# Side-chain swaps in a minibinder against an archaeal pyrophosphatase

The target is a non-canonical purine NTP pyrophosphatase from Archaea.

Target sequence: MFHTGRTKIFLVTANKHKMEEMSRIMSEYGFHLEQKALDIPEPDLGTIENVAEHKARHAYEHLQVPVITEDTGVFFDAYNDFPGLFAKRVYLGIGFEGLLALIKAKENRSARFRTAVCYFDGKMAKVFSGELKGTLLDRLVSVAKDRLPYEKIFVPEGHEKALVDLPIEEKNRISHRSEATRKLAEWLLKNQG

Starting binder, the first template: MLRTPKNRELYDLVDKLLDKLIAFFLLSLGDPNKGQPRFKKIFGKFSFRAEELIKEGKSNEETKKELKEEYKKALEDIKKLIEEAKKE

Co-folded model of the target and the binder:
């Protein structure tokens, strides 16, 4: 049975910054997100794409309306894409001091953020990914800002400032989360009608 | 499975133990490239087993005891990994 009232979509996140970024982009395409915080355990195995889909399917089981979930990782080239999806746990375990020590130990400072977003409506799961390449800093900047920790040590390709210091409009234009969200929005628009 | 008020305490313990495993690995080797595939296998085994223990539905006290026992096994496996990596 087709669900005829599919203009309301829940973004399943407790993170206000993710909600703000993704909601703004989706509204450009005429879609309105509602935020819903569900405490879904995230499996530590696999890819960010698999985690996003896992969360979407479990969120749908509880909400029974179309959902969007996301998962983000930070991938250091010098460490064979470590920390990857472990980024949060690594930060919580060794802090910025430990991260800076890892960064200083290698000449290759190349890294990337990746986000996977998943849409699930009970019948079809569709995953989209976005990427932002850049360079790691060997020191913290803008320590006092209430932003995601890895944004304080990452300078996007083509920029001189850390991601945490970019104006929100510019961040939204280039970010890994925005890229993934735009792909999803474009897909939704085409499949509406 | 969602984290509920009943099982949140157990998942909080699992998160703390996972964070401790990662910290021990990184602080002991200093370069995650030296043991990353083996560490991921040990980490994943513990994480999977922890989820199964929580799903069994025993008391939180019994489950915490079993989680700590599984953590000790994972820690021993990481100690072996570290010792072997130092021979390389």
């Amino acid at each position: 049975m087709f669900h005829t009232g599919r203009t309301k979509i829940f973004l399943v996140t407790a993170n206000k910054h993710k909600m703000e970024e993704m909601s703004r982009i989706m509204s450009e395409y005429g879609f309105h997100l509602e935020q819903k915080a569900l405490d879904i355990p995230e499996p530590d195995l696999g890819t960010i794409e698999n985690v996003a889909e896992h969360k979407a399917r479990h969120a749908y089981e509880h909400l029974q309306v179309p959902v969007i979930t996301e998962d983000t990782g930070v991938f250091f080239d010098a460490y064979n894409d470590f920390p990857g999806l472990f980024a949060k746990r690594v930060y919580l375990g060794i802090g910025f001091e430990g991260l800076l020590a890892l960064i200083k130990a290698k000449e290759n400072r190349s890294a990337r953020f990746r986000t996977a977003v998943c849409y699930f409506d009970g019948k079809m799961a569709k995953v989209f990914s976005g990427e932002l390449k850049g360079t790691l800093l060997d020191r913290l900047v803008s320590v006092a800002k209430d932003r995601l920790p890895y944004e304080k040590i990452f300078v996007p390709e083509g920029h001189e400032k850390a991601l945490v210091d970019l104006p929100i409009e510019e961040k939204n234009r280039i970010s890994h989360r925005s890229e993934a969200t735009r792909k999803l929005a474009e897909w939704l628009l085409k499949n509406q009608g | 499975m969602l984290r509920t008020p009943k099982n949140r305490e157990l998942y909080d313990l699992v998160d703390k133990l996972l964070d401790k495993l990662i910290a021990f690995f990184l602080l002991s080797l200093g370069d995650p490239n030296k043991g990353q595939p083996r560490f991921k296998k040990i980490f994943g085994k513990f994480s999977f087993r922890a989820e199964e223990l929580i799903k069994e539905g025993k008391s939180n006290e019994e489950t915490k005891k079993e989680l700590k026992e599984e953590y000790k096994k994972a820690l021993e496996d990481i100690k072996k990994l570290i010792e072997e990596a130092k021979k390389e």

All structures and binding outcomes here are computer predictions, not measurements.

## Lysine 40 to glycine

Q: Lys40, in the binder's second helix, lies against target Phe86. What happens if it becomes glycine?

A: The swap is predicted to be harmful, so the template stays. Gly40 only grazes target Asp44 and Phe86. Binder Phe43 gains contact with target Arg89, but binder Gln36 loses target Tyr79 and Phe82, and binder Pro32 loses target Leu102. Glycine probably uncovers the Phe86 ring and loosens the helix.

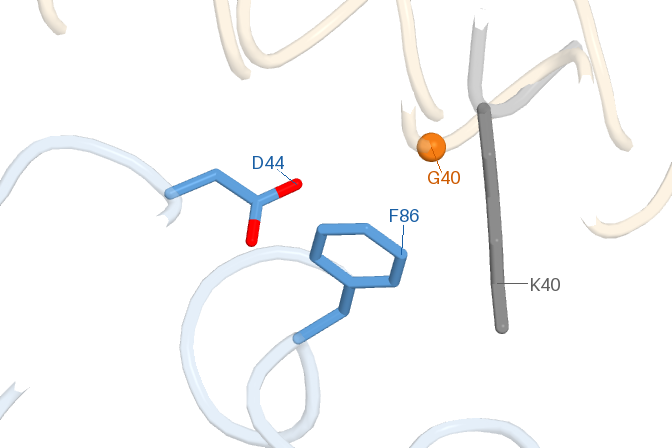
Lysine 40 (gray) to glycine (orange), with target Asp44 and Phe86 in blue. Only one of the repeated predictions is pictured each time, with dashes for its possible hydrogen bonds; the text counts only contacts that most of the models share.

## Aspartate 19 to asparagine

Q: Asp19, in the binder's first helix, forms a salt bridge with target Arg89. How does neutral asparagine compare?

A: Asparagine is predicted to be advantageous, and this variant becomes the template. Asn19 both hydrogen-bonds to Arg89 and rests against it. Binder Asp15 already offers that arginine a negative charge, so a close-fitting amide may be worth more than another acid.

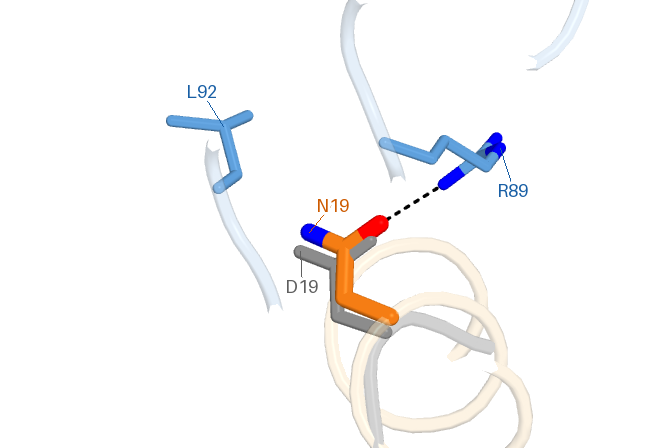
Aspartate 19 to asparagine, with target Arg89 and Leu92.

## Phenylalanine 43 to histidine

Q: Phe43, in the binder's second helix, touches target Asp44 and Phe86. What does histidine do here?

A: It is predicted to be helpful and joins Asn19 in the template. His43 keeps both neighbors and adds a hydrogen bond to target Asp44. The backbone of binder Gly44 also bonds to that aspartate, while binder Ser47 touches it and bonds to its backbone. A polar ring likely suits a site between an acid and an aromatic.

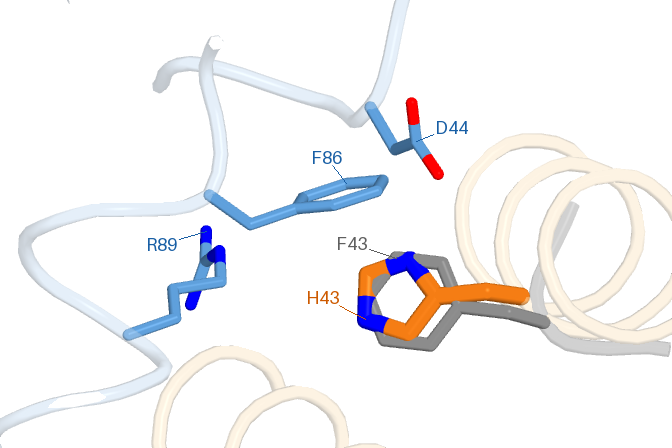
Phenylalanine 43 to histidine, with target Asp44, Phe86 and Arg89.

## Isoleucine 22 to threonine

Q: Ile22, in the binder's first helix, nestles against target Phe86, Arg89 and Val90. How does threonine fare?

A: This variant is predicted to be very damaging and is dropped. Thr22 reaches only Val90. Binder His43 gains a hydrogen bond to target Arg89, while the hold on target Asp44 loosens. The smaller, more polar side chain probably covers this largely hydrophobic patch poorly.

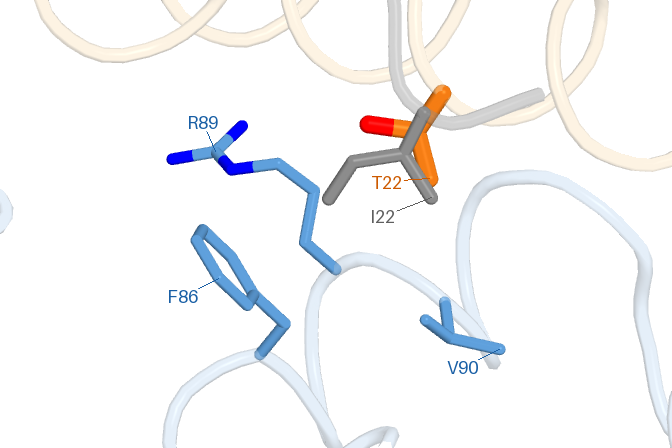
Isoleucine 22 to threonine, with target Phe86, Arg89 and Val90.

## Leucine 18 to glutamine

Q: Leu18, in the binder's first helix, leans on target Arg89. What if glutamine takes its place?

A: The change is predicted to be harmful, and leucine stays. Gln18 keeps the contact and adds a hydrogen bond to Arg89, while binder Glu51 meets target Pro43. These gains do not explain the result, though partly burying an amide may cost more than its bond returns.

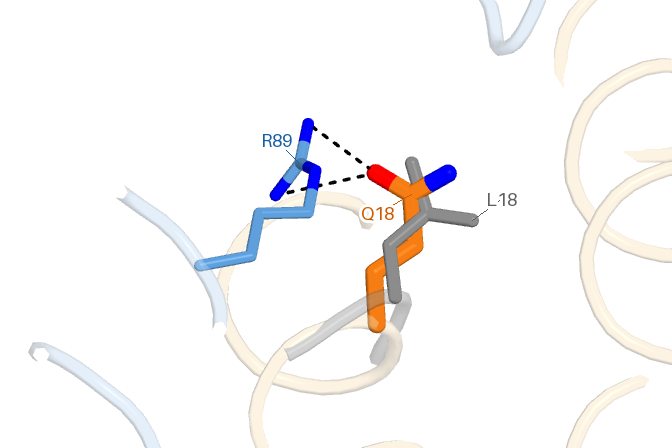
Leucine 18 to glutamine, with target Arg89.

## Glutamate 88 to glutamine

Q: Glu88, at the binder's C-terminus, has no lasting contact with the target. What comes of changing it to glutamine?

A: The swap is predicted to be harmless, with essentially no change, and the template is retained. Gln88 finds no steady partner either, which probably explains why the charge matters little.

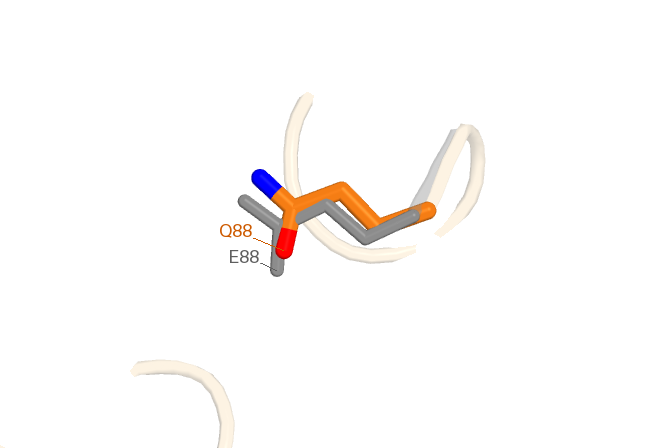
Glutamate 88 to glutamine, with no target residue near enough to show.

## Aspartate 31 to isoleucine

Q: Asp31, in the loop between the binder's first two helices, forms a salt bridge with target Lys106. What is the effect of isoleucine?

A: It is predicted to be severely harmful and is left out. Ile31 makes no stable target contact, binder Asn33 loses its hydrogen bond to target Asn80, and binder His43 parts from target Asp44. The charge pair may anchor the loop and help position the rest of the binder.

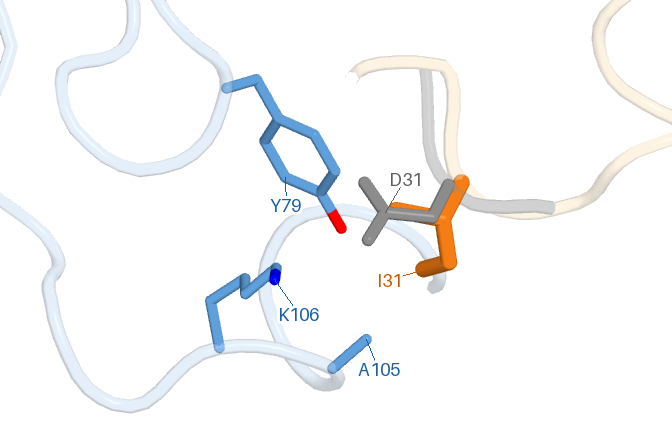
Aspartate 31 to isoleucine, with target Tyr79, Ala105 and Lys106.

## Leucine 18 to phenylalanine

Q: Binder Leu18 presents an aliphatic surface to target Arg89. How does aromatic phenylalanine compare?

A: The template stands, as the ring is predicted to be damaging. Phe18 still touches Arg89, but the backbone of binder Asp15 loses its hydrogen bond to that arginine, and binder Lys40 leaves target Phe86. The extra bulk may nudge nearby contacts out of place.

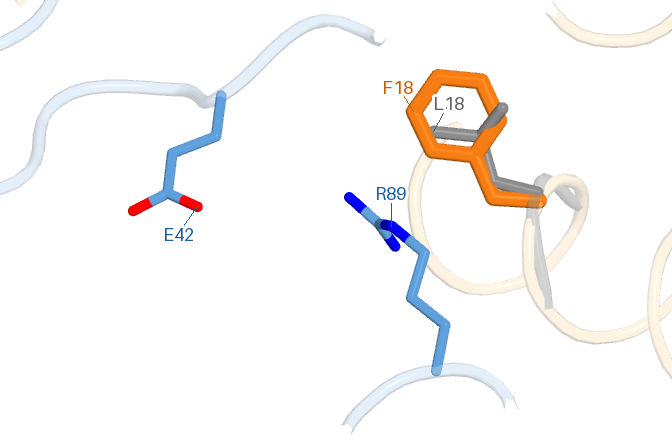
Leucine 18 to phenylalanine, with target Glu42 and Arg89.

## Leucine 26 to phenylalanine

Q: Leu26, in the binder's first helix, sits among target Phe82, Val90 and Ile94. What happens with phenylalanine?

A: This swap is predicted to be highly damaging, so Leu26 remains. Phe26 touches only Phe82, and binder His43 no longer rests against target Asp44. Both side chains are hydrophobic, suggesting that the rigid ring is too large or too flat for this site.

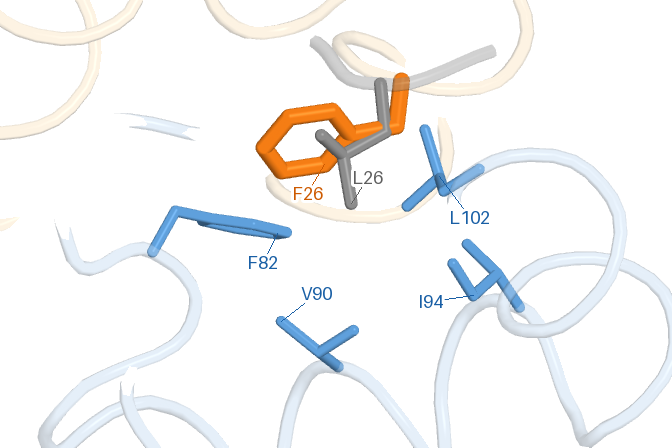
Leucine 26 to phenylalanine, with target Phe82, Val90, Ile94 and Leu102.

## Asparagine 33 to aspartate

Q: Binder loop residue Asn33 touches target Tyr79 and hydrogen-bonds to target Asn80 and the backbone of Ala78. What does aspartate change?

A: The acid is predicted to be harmful and is not adopted. Asp33 keeps Tyr79 and gains a salt bridge with target Lys106, but loses the hydrogen bonds. The amide's ability to donate them seems more valuable than added charge near a lysine that binder Asp31 already engages.

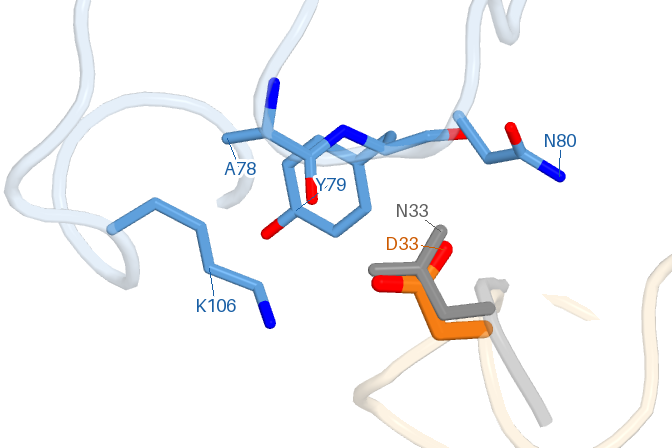
Asparagine 33 to aspartate, with target Ala78, Tyr79, Asn80 and Lys106.

## Aspartate 15 to threonine

Q: Asp15, in the binder's first helix, meets target Arg89 through a salt bridge and a hydrogen bond from its own backbone. How does threonine do?

A: Threonine is predicted to be damaging, leaving the template unchanged. Thr15 merely brushes Arg89. With binder position 19 now neutral, the swap probably removes the arginine's main countercharge.

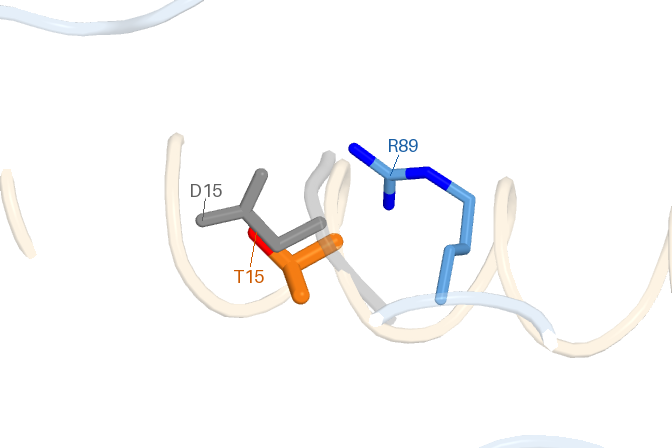
Aspartate 15 to threonine, with target Arg89.

## Leucine 18 to isoleucine

Q: Binder Leu18 lies alongside target Arg89. What if it becomes its isomer, isoleucine?

A: The variant is predicted to be very harmful and is set aside. Ile18 still touches Arg89, but binder Asp15 loses its backbone bond to that arginine and binder Asn19 its snug fit against it. Binder Ile22 also leaves target Phe86. Branching nearer the backbone may disturb the fit along this helix face.

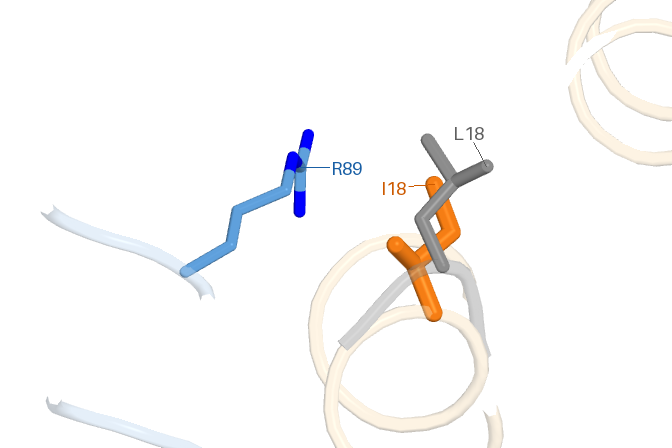
Leucine 18 to isoleucine, with target Arg89.

## Aspartate 15 to tyrosine

Q: Binder Asp15 engages target Arg89 by both charge and backbone. What follows from a swap to tyrosine?

A: Aspartate stays, because tyrosine is predicted to be severely damaging. Tyr15 lies against Arg89 and hydrogen-bonds to the backbone of target Glu42, but the original bonds disappear and binder Asn19 loses Arg89 altogether. Beyond removing the charge, as threonine does, the ring may displace the arginine.

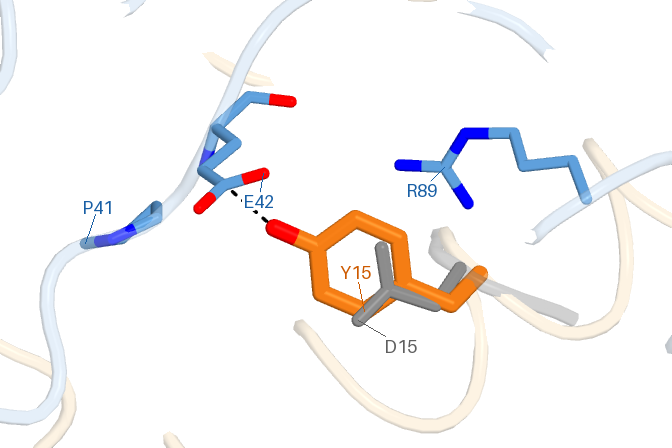
Aspartate 15 to tyrosine, with target Pro41, Glu42 and Arg89.

## Isoleucine 22 to glutamine

Q: Binder Ile22 spans target Phe86, Arg89 and Val90. How does the longer glutamine fare?

A: It is predicted to be highly harmful and is discarded. Gln22 retains only Val90, binder Asn19 fits less closely against target Arg89, and binder Gln36 loses target Tyr79 and Phe82. Short and long polar side chains give similar outcomes, suggesting a need for hydrophobic bulk.

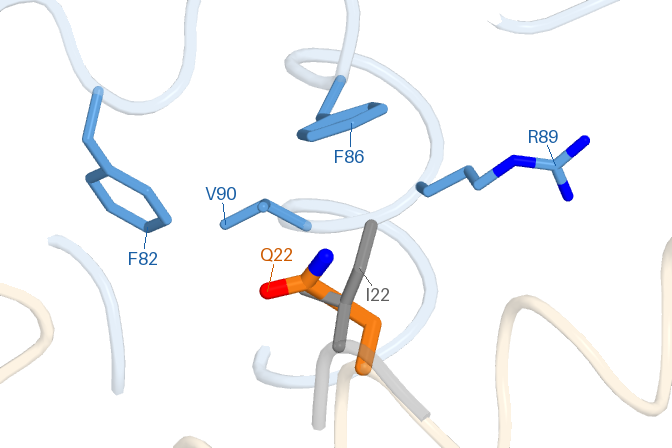
Isoleucine 22 to glutamine, with target Phe82, Phe86, Arg89 and Val90.

## Proline 32 to lysine

Q: Binder loop residue Pro32 tucks against target Tyr79, Phe82 and Leu102. What does lysine do there?

A: The swap is predicted to be very damaging, so the template keeps proline. Lys32 has no steady target partner, and binder Asp31 and Asn33 lose their bonds to target Lys106 and Asn80, respectively. Binder Asp15 also loses its backbone bond to target Arg89. Proline likely both fills a hydrophobic patch and stiffens the loop.

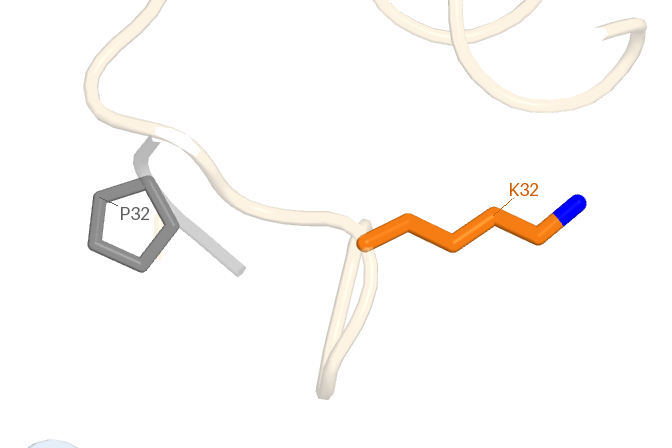
Proline 32 to lysine, with the old binder overlaid on the new pose and no target residue near enough to show.

## The resulting design

The best design carries aspartate 19 to asparagine and phenylalanine 43 to histidine. Together they are predicted to be strongly advantageous over the start, and the interface is modelled with confidence.

Final sequence: MLRTPKNRELYDLVDKLLNKLIAFFLLSLGDPNKGQPRFKKIHGKFSFRAEELIKEGKSNEETKKELKEEYKKALEDIKKLIEEAKKE

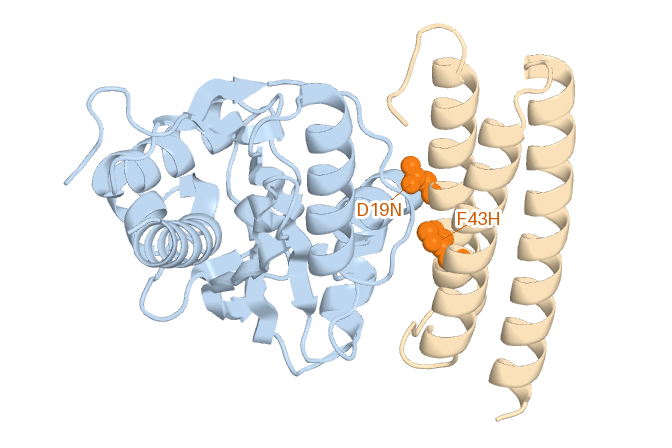
The whole complex, with the target pale blue, the binder pale orange, and binder Asn19 and His43 as orange spheres.

## What this target wants from a binder

Around target Arg89, the predictions favor an acid at binder position 15, leucine at 18 and a neutral amide at 19. The hydrophobic surface of target Phe82, Phe86, Val90 and Ile94 suits aliphatic binder Ile22 and Leu26. Binder Lys40 helps cover target Phe86, and a hydrogen-bonding ring at binder position 43 adds a link to target Asp44.

In the binder's loop, they favor an acid at 31 for target Lys106, proline at 32 and a hydrogen-bond donor at 33. Binder Leu2, Arg3 and Tyr11 also meet the target, but their preferences are untested.

The predictions argue against polar side chains at binder position 22, phenylalanine at 18 or 26, isoleucine or glutamine at 18, glycine at 40, and losing the acids at 15 and 31. The swaps they favor add hydrogen bonds while preserving the surrounding fit, and a new bond alone is no guarantee of better predicted binding.